Designing a minibinder against a fungal six-hairpin glycosidase

A tryptophan on one of the target's helices marks this site, alongside a phenylalanine and other hydrophobic side chains, with charged residues around the edges. The target is a six-hairpin glycosidase from leotiomyceta, possibly one domain of it, and the binder has 72 residues. All structures and binding effects here are predicted by computation, and none is measured.

Target sequence: MTDVPEHMKDFVTAMQQVYQFPMTVDDKLDWKPPPLKDGHLGRYLWIDTFGVLNFITLFKETKQPHFLVLAAILVETVHDILGRTRDLSARLPGASDQSPLAGGLRIGKNEASGADGDGQYHRYLTLWMFALNRLSIATGEMDYNNQAVSLAKAIHPAFVYQREALHPRVVW

Starting binder: MTKKEKVIEKLIKLFKNLGFKNYKAYANIYFSFFEILKERGFSKEFLREIIKILGDELGDEIVELLEEYFLE

Computed backbone of the complex, before any changes:
């Protein structure tokens, strides 16, 4: 750990144990978030939401923009996996290359269907939208806030009802 | 043992029993997360919504534990 305040050292260590990121690197960062134990294809939305928010906190406490780069890579990875069907063959219904979040996000449960299956949960998605908004503010990049708005539109009740036939749909 | 240390110890046991390899790391991360949110003035309602997600994933014990420590 290079320039980490004393009160943040345990927090950084814990984050490194989960996300296995380098503290400082040259210009060629090739880190990808490691697969999570219980997430489908390695992504579990609620855990990664905490991950994004914690990278933003590390940025604010250390002033190291490196942590915002890690947050951005994590967001991209989550959208690429959870914004697609479980076999990754297609974007979720309603999404396109121009609007990749217009079909929502799966939360990443290992079970494909059932009462606790891998669907879209309004509360989990609301927290993810909060993380995108905070990342937009921290980076100054409006694209993250636009992604949050796109996702909010995608989980509007009228659209949610139509999409439940294609994947598990659960509690608001 | 302090109140904080008791909560963290219970979180460690919870993540360990659920099979998390990095169970100590997860316990410390989530405890620190709520400390930071409370310090930064996020509403009790917002904290409760996050705790509900943890309850859905990890069971009712974590809800009771976090609500008692952070929302009291």
């Amino acid at each position: 750990m290079t320039d980490v305040p004393e009160h943040m050292k345990d927090f950084v260590t814990a984050m490194q144990q989960v996300y296995q990121f380098p503290m400082t690197v040259d210009d060629k960062l090739d880190w990808k978030p490691p697969p999570l134990k219980d997430g489908h294809l390695g992504r579990y939305l609620w855990i990664d939401t905490f991950g994004v928010l914690n990278f933003i906190t590390l940025f604010k406490e250390t002033k190291q923009p490196h942590f915002l780069v890690l947050a951005a890579i994590l967001v991209e990875t989550v959208h690429d996996i959870l914004g697609r069907t479980r076999d990754l063959s297609a974007r979720l219904p309603g999404a396109s290359d121009q609007s990749p979040l217009a079909g929502g996000l799966r939360i990443g449960k290992n079970e494909a269907s059932g009462a606790d299956g891998d669907g879209q949960y309004h509360r989990y998605l609301t927290l993810w939208m909060f993380a995108l908004n905070r990342l937009s503010i921290a980076t100054g990049e409006m694209d993250y806030n636009n992604q949050a708005v796109s996702l909010a539109k995608a989980i509007h009740p009228a659209f949610v009802y139509q999409r439940e036939a294609l994947h598990p749909r659960v509690v608001w | 043992m302090t109140k904080k240390e008791k909560v963290i110890e219970k979180l460690i046991k919870l993540f360990k029993n659920l099979g998390f390899k990095n169970y100590k790391a997860y316990a410390n991360i989530y405890f620190s997360f709520f400390e930071i949110l409370k310090e930064r003035g996020f509403s009790k309602e917002f904290l409760r919504e996050i705790i509900k997600i943890l309850g859905d994933e990890l069971g009712d014990e974590i809800v009771e534990l976090l609500e008692e420590y952070f929302l009291e």

The binder initially lays helices 2 and 3 across that pair, target W46 and F50. Its R40 and D56 form salt bridges with target E61 and R123. Each round makes substitutions in the current lead, beginning with the starting binder.

In round 1, N22I+E49F is less likely to bind, by the model. Binder loop residue N22 had hydrogen-bonded to the backbone of target Q17, which an isoleucine side chain cannot do, while E49 in helix 3 only grazed target R123. The variant cannot be placed reliably, so its contacts are unknown.

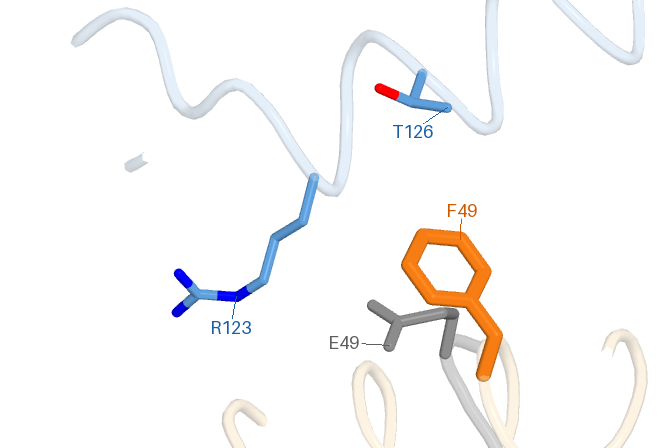
Binder E49F near target R123 and T126, with the old side chain gray, the new one orange and target residues blue. The close-ups each come from a single predicted structure, whose polar contacts are dashed; the text counts only contacts that most of the models share.

Round 2, F33V+D56N, is disfavored by the calculation. Valine shortens a helix 2 side chain that lay against target F50 and L53, and asparagine removes the charge paired with target R123. Either could matter, but the binding geometry is too uncertain to say.

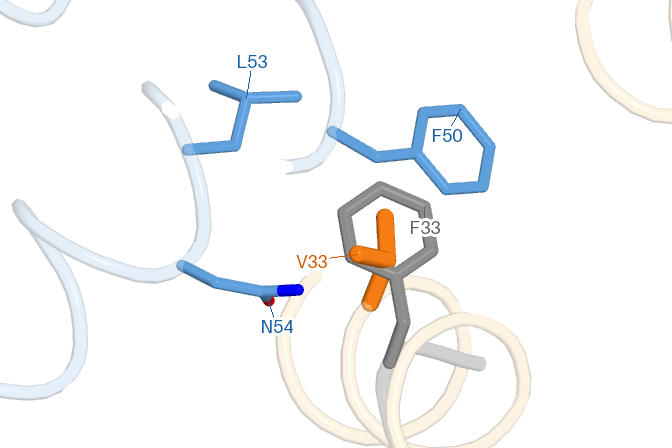
Binder F33V with target F50, L53 and N54.

For F33I+F46M in round 3, the predicted effect is negative. The binder gives up the ring at 33 and another in helix 3 that touched target F130. Again no dependable complex emerges, and the starting binder remains the current lead.

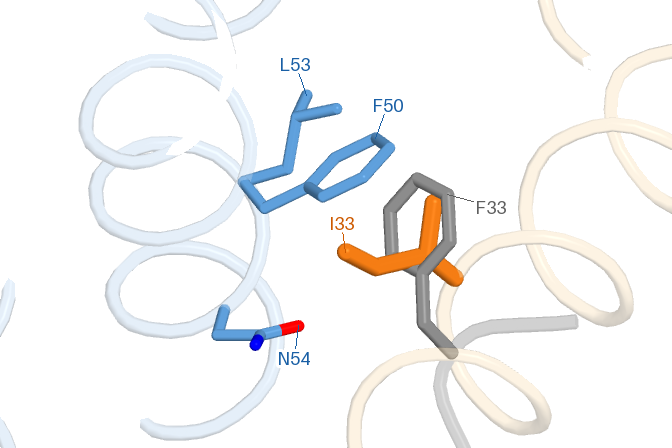
Binder F33I with target F50, L53 and N54.

With F20L+Y30I in round 4, the modelled interface improves greatly. In the binder's loop, F20 only brushed target D38, whereas L20 rests against D38 and W46. In helix 2, I30 keeps the tyrosine's contacts with target W46 and F50. The binder shifts, losing a few contacts elsewhere, and the backbone of its K21 and N22 now hydrogen-bonds to target D38. The smaller side chains may allow this seating. The pair becomes the current lead.

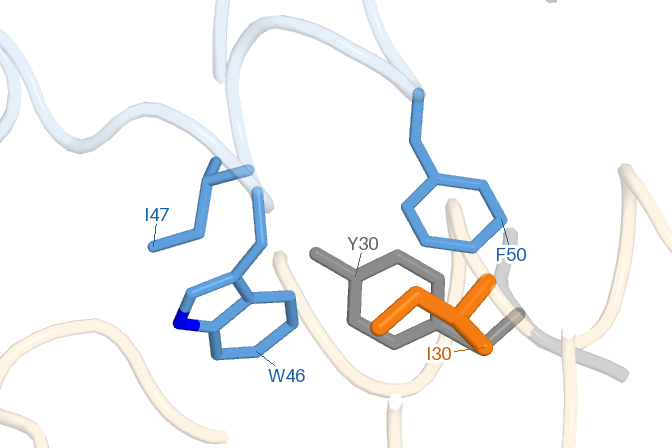
Binder Y30I with target W46, I47 and F50.

Round 5, I29M+E49D, is predicted to improve binding. Binder I29 touched target A14, M15 and V18; methionine touches M15 and F50 and keeps the backbone hydrogen bond to target N54. Its flexible chain may suit this hydrophobic patch. Position 49 has no persistent contact before or after, though its effect is not isolated. Both substitutions are carried forward.

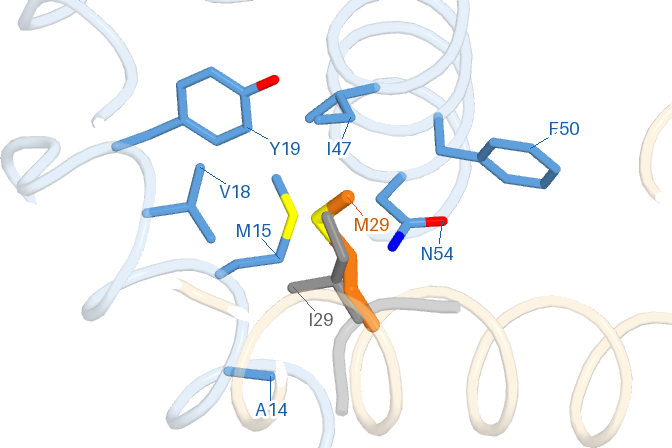
Binder I29M with target M15, V18, F50 and N54.

In round 6, M29F+R40A is much less likely to bind, by the model. Binder F29 touches more of the target, including Y19 and G51, but loses the backbone hydrogen bond to N54. Alanine at 40 abandons the salt bridge with target E61. A rigid ring may fit poorly, or the lost charge pair may be responsible.

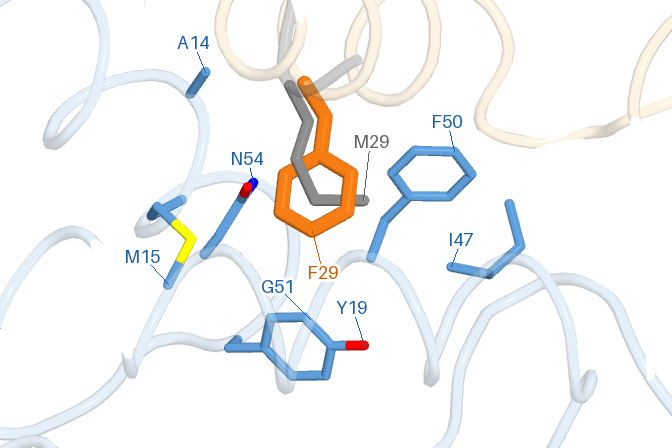
Binder M29F with target M15, Y19, F50, G51 and N54.

The predicted effect of I30A+I36A, round 7, is strongly negative. Binder A30 keeps target F50 but no longer reaches W46. Further along helix 2, I36 had covered target M8, F11 and T57, while alanine only skims T57. The pair probably leaves too much hydrophobic surface uncovered.

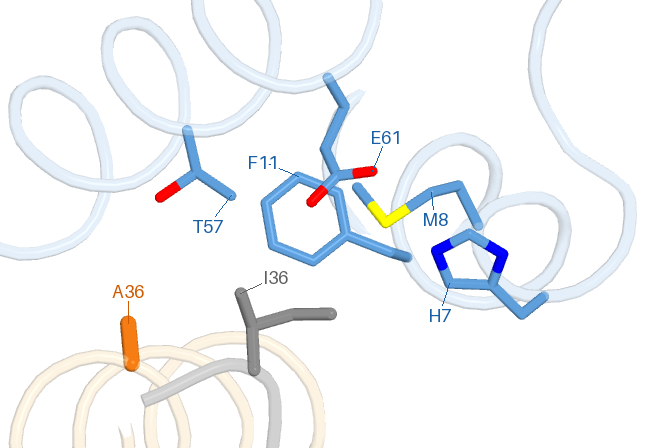
Binder I36A with target M8, F11 and T57.

Round 8 brings K21Y+F46S, and the modelled interface deteriorates. Binder Y21 retains the loop's contacts and adds a hydrogen bond to target K37, but the small, polar S46 loses target F130. That hydrophobic contact may be worth more than the added bond.

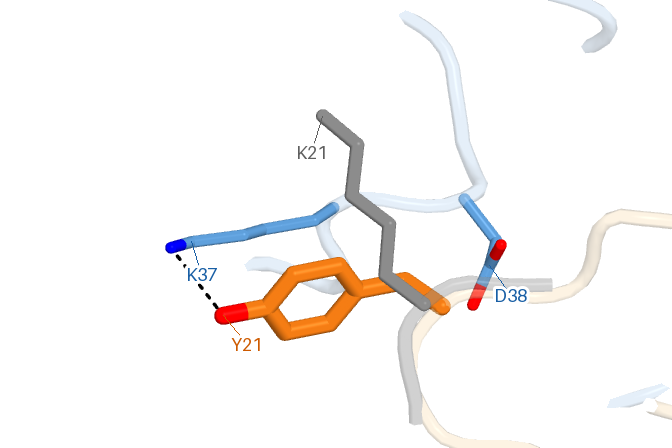
Binder K21Y with target K37 and D38.

A25G+I53Q in round 9 is favored by the calculation. In helix 2, G25 sits as loosely by target A14, Q17 and V18 as alanine did, and in helix 3, Q53 touches target R123 more lightly than isoleucine. Neither contact explains the gain. Nearby, binder N22 regains its hydrogen bond to target Q17, N28 meets target A14 and K21 settles against target D38, suggesting a subtle reseating. This design becomes the current lead.

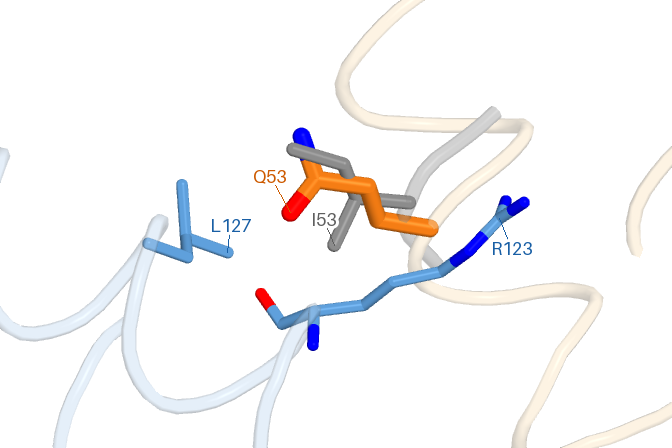
Binder I53Q with target R123 and L127.

Round 10, S32F+R40Y, is predicted to impair binding. Binder F32 adds target D10 to the serine's contact with F11. Binder Y40 lies against target T57 and hydrogen-bonds to E61, but gives up the arginine's salt bridge to E61 and hydrogen bond to H7. A neutral ring may be a poor replacement beside this acidic residue.

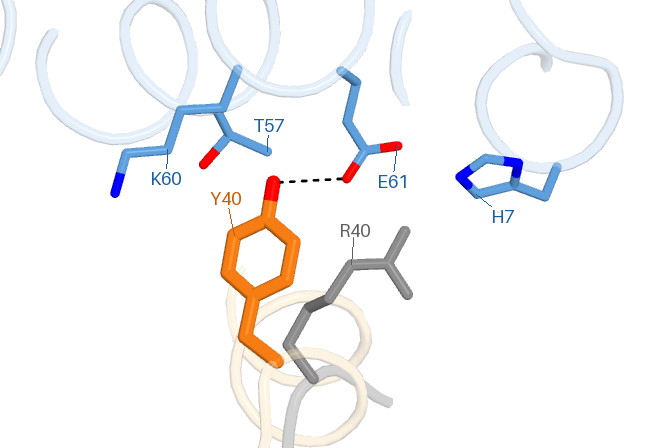
Binder R40Y with target H7, T57 and E61.

With M29W+L37F in round 11, the modelled interface deteriorates sharply. Binder W29 spreads across the target from A14 to G51 but, like F29, loses the backbone bond to N54. The binder's N22 and N28 contacts with target Q17 and A14 also go, so the ring may be displacing the helix. Binder position 37, previously clear of the target, just grazes T57.

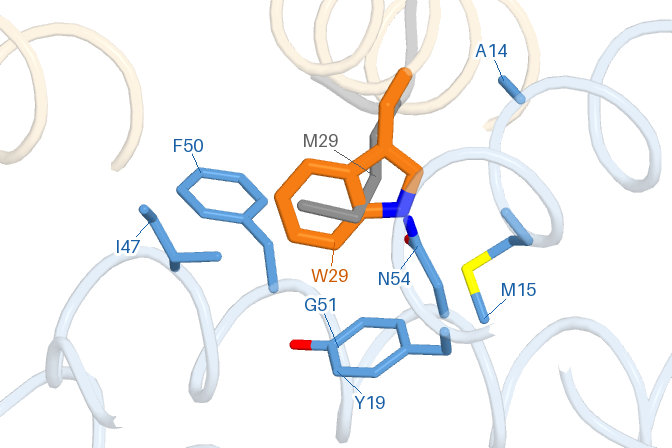
Binder M29W with target A14, M15, Y19, I47, F50 and N54.

Round 12, K21L+L58M, is less likely to bind, by the model. Binder L21 still meets target K37 and D38, and M58 in helix 3 still meets target W46. The contacts explain little, although binder N22 loses its bond to target Q17 and leucine removes a positive charge beside D38.

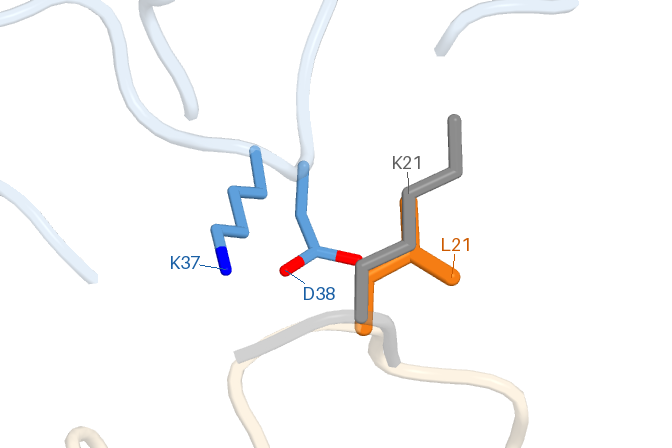
Binder K21L with target K37 and D38.

Y26S+F33M, round 13, is strongly disfavored by the calculation. Binder Y26 in helix 2 lay against target V18, D38 and I47 and hydrogen-bonded to D38; serine hardly reaches them. Binder M33 keeps target F50, L53 and N54, though without a ring's flat face. Losing both aromatics plausibly loosens the fit.

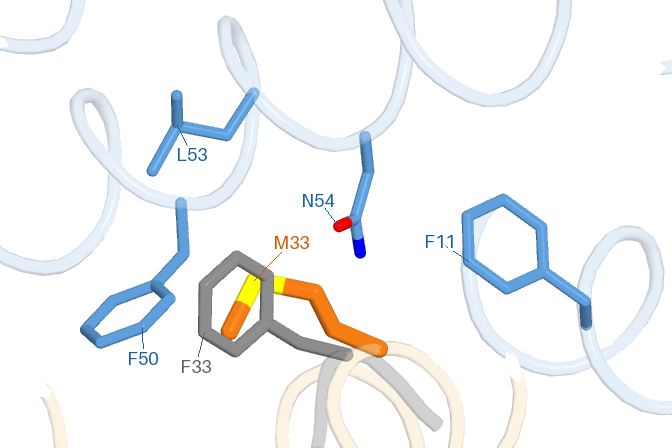
Binder F33M with target F11, F50, L53 and N54.

For Y26L+M29I in round 14, the predicted effect is markedly negative. Binder L26 retains only target I47 and cannot hydrogen-bond to D38. Binder I29 adds target A14 to the methionine's contacts, but undoes a substitution from round 5, so both positions may contribute.

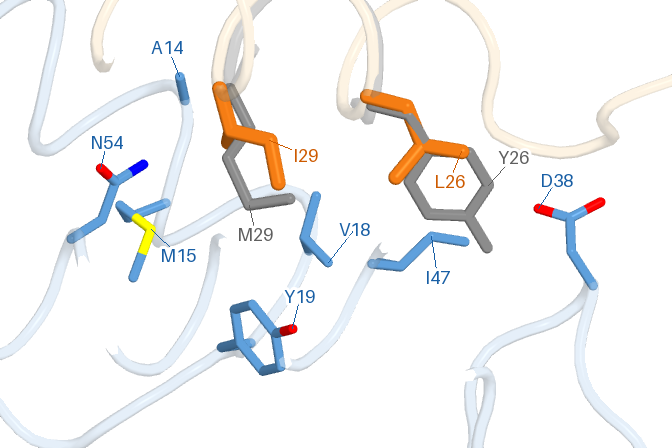
Binder M29I and Y26L with target A14, M15, V18, D38 and I47.

Round 15, L20E+Y26M, is predicted to impair binding severely. Binder M26 keeps target V18 and I47 but loses D38, while E20 puts a negative charge beside that aspartate. The backbone bonds from binder K21 and N22 to D38 disappear, consistent with repulsion pushing the loop away.

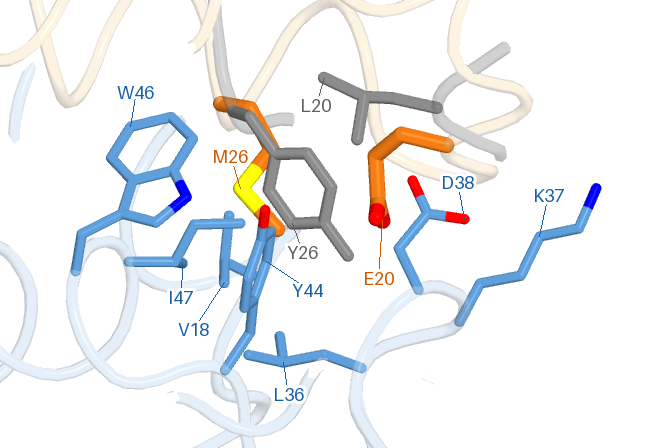
Binder Y26M and L20E with target V18, K37, D38 and I47.

In round 16, Y26V+F33Y leaves predicted binding about unchanged. Binder V26 holds target V18 and I47, and Y33 keeps the phenylalanine's contacts. The loop's backbone bonds to target D38 are lost, but binder F15 gains target W46 and I47, and L20 gains target K37, perhaps in compensation. The current lead stays.

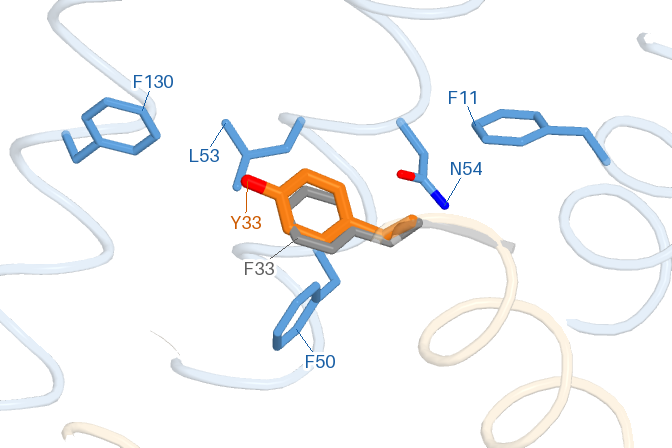
Binder F33Y with target F50, L53 and N54.

G25E+Y26V in round 17 is disfavored by the calculation. Binder E25 presses against target Q17, and V26 now meets target W46 and I47, without V18 or D38. Binder N22 and N28 lose the contacts gained in round 9, so glutamate may crowd this spot, although the different background from round 16 leaves that uncertain.

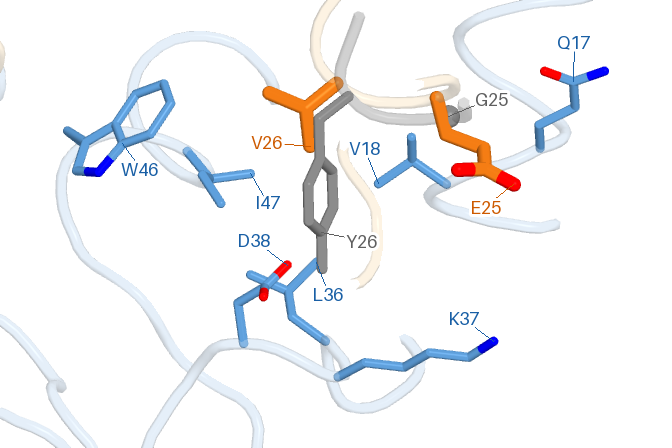
Binder Y26V and G25E with target Q17, V18, D38, W46 and I47.

With N22Y+F42Y in round 18, the modelled interface is essentially no better or worse. Binder Y22 preserves the hydrogen bonds to target Q17 and D38 and adds contact with V18 and K37. In the loop after helix 2, Y42 trades target W172 for a hydrogen bond to K60. Gains and losses may cancel, and neither substitution is kept.

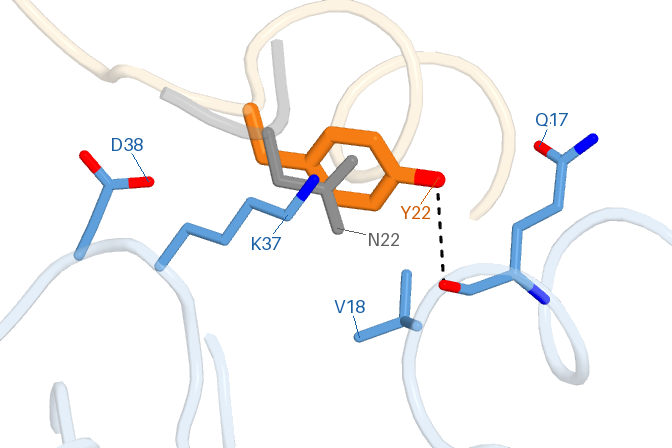
Binder N22Y with target Q17, V18, K37 and D38.

The best design is the lead from round 9, carrying F20L+A25G+I29M+Y30I+E49D+I53Q. It is much more likely to bind than the starting binder, by the model, and its interface is predicted with confidence.

Final binder: MTKKEKVIEKLIKLFKNLGLKNYKGYANMIFSFFEILKERGFSKEFLRDIIKQLGDELGDEIVELLEEYFLE

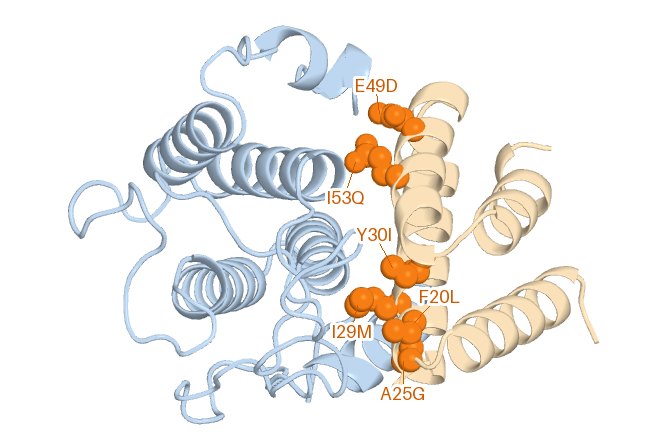
The final complex, with the target pale blue, the binder pale orange and side chains that differ from the start as orange spheres.

Since the substitutions came in pairs, preferences at single positions are inferences. The predictions favor hydrophobic cover over target W46 and F50, supplied by binder I30, I50, L54 and L58, with phenylalanine or perhaps tyrosine at 33. They favor flexible methionine at 29 against target M15 and V18, isoleucine at 36 against target F11, and phenylalanine at 46 against target F130 and W172.

Around the edges, they favor leucine at binder 20, a loop backbone at 21 and 22 that bonds to target D38, and little bulk at 25. Tyrosine at 26 also reaches D38, though valine is tolerated alongside Y33. The best model pairs binder R40 with target E61, D56 with target R123, and E57 with target K109 while also hydrogen-bonding to Y44 and Y124. The calculations argue against rings at 29, trimming both 30 and 36 to alanine, removing the charge at 40, and placing an acid beside target D38.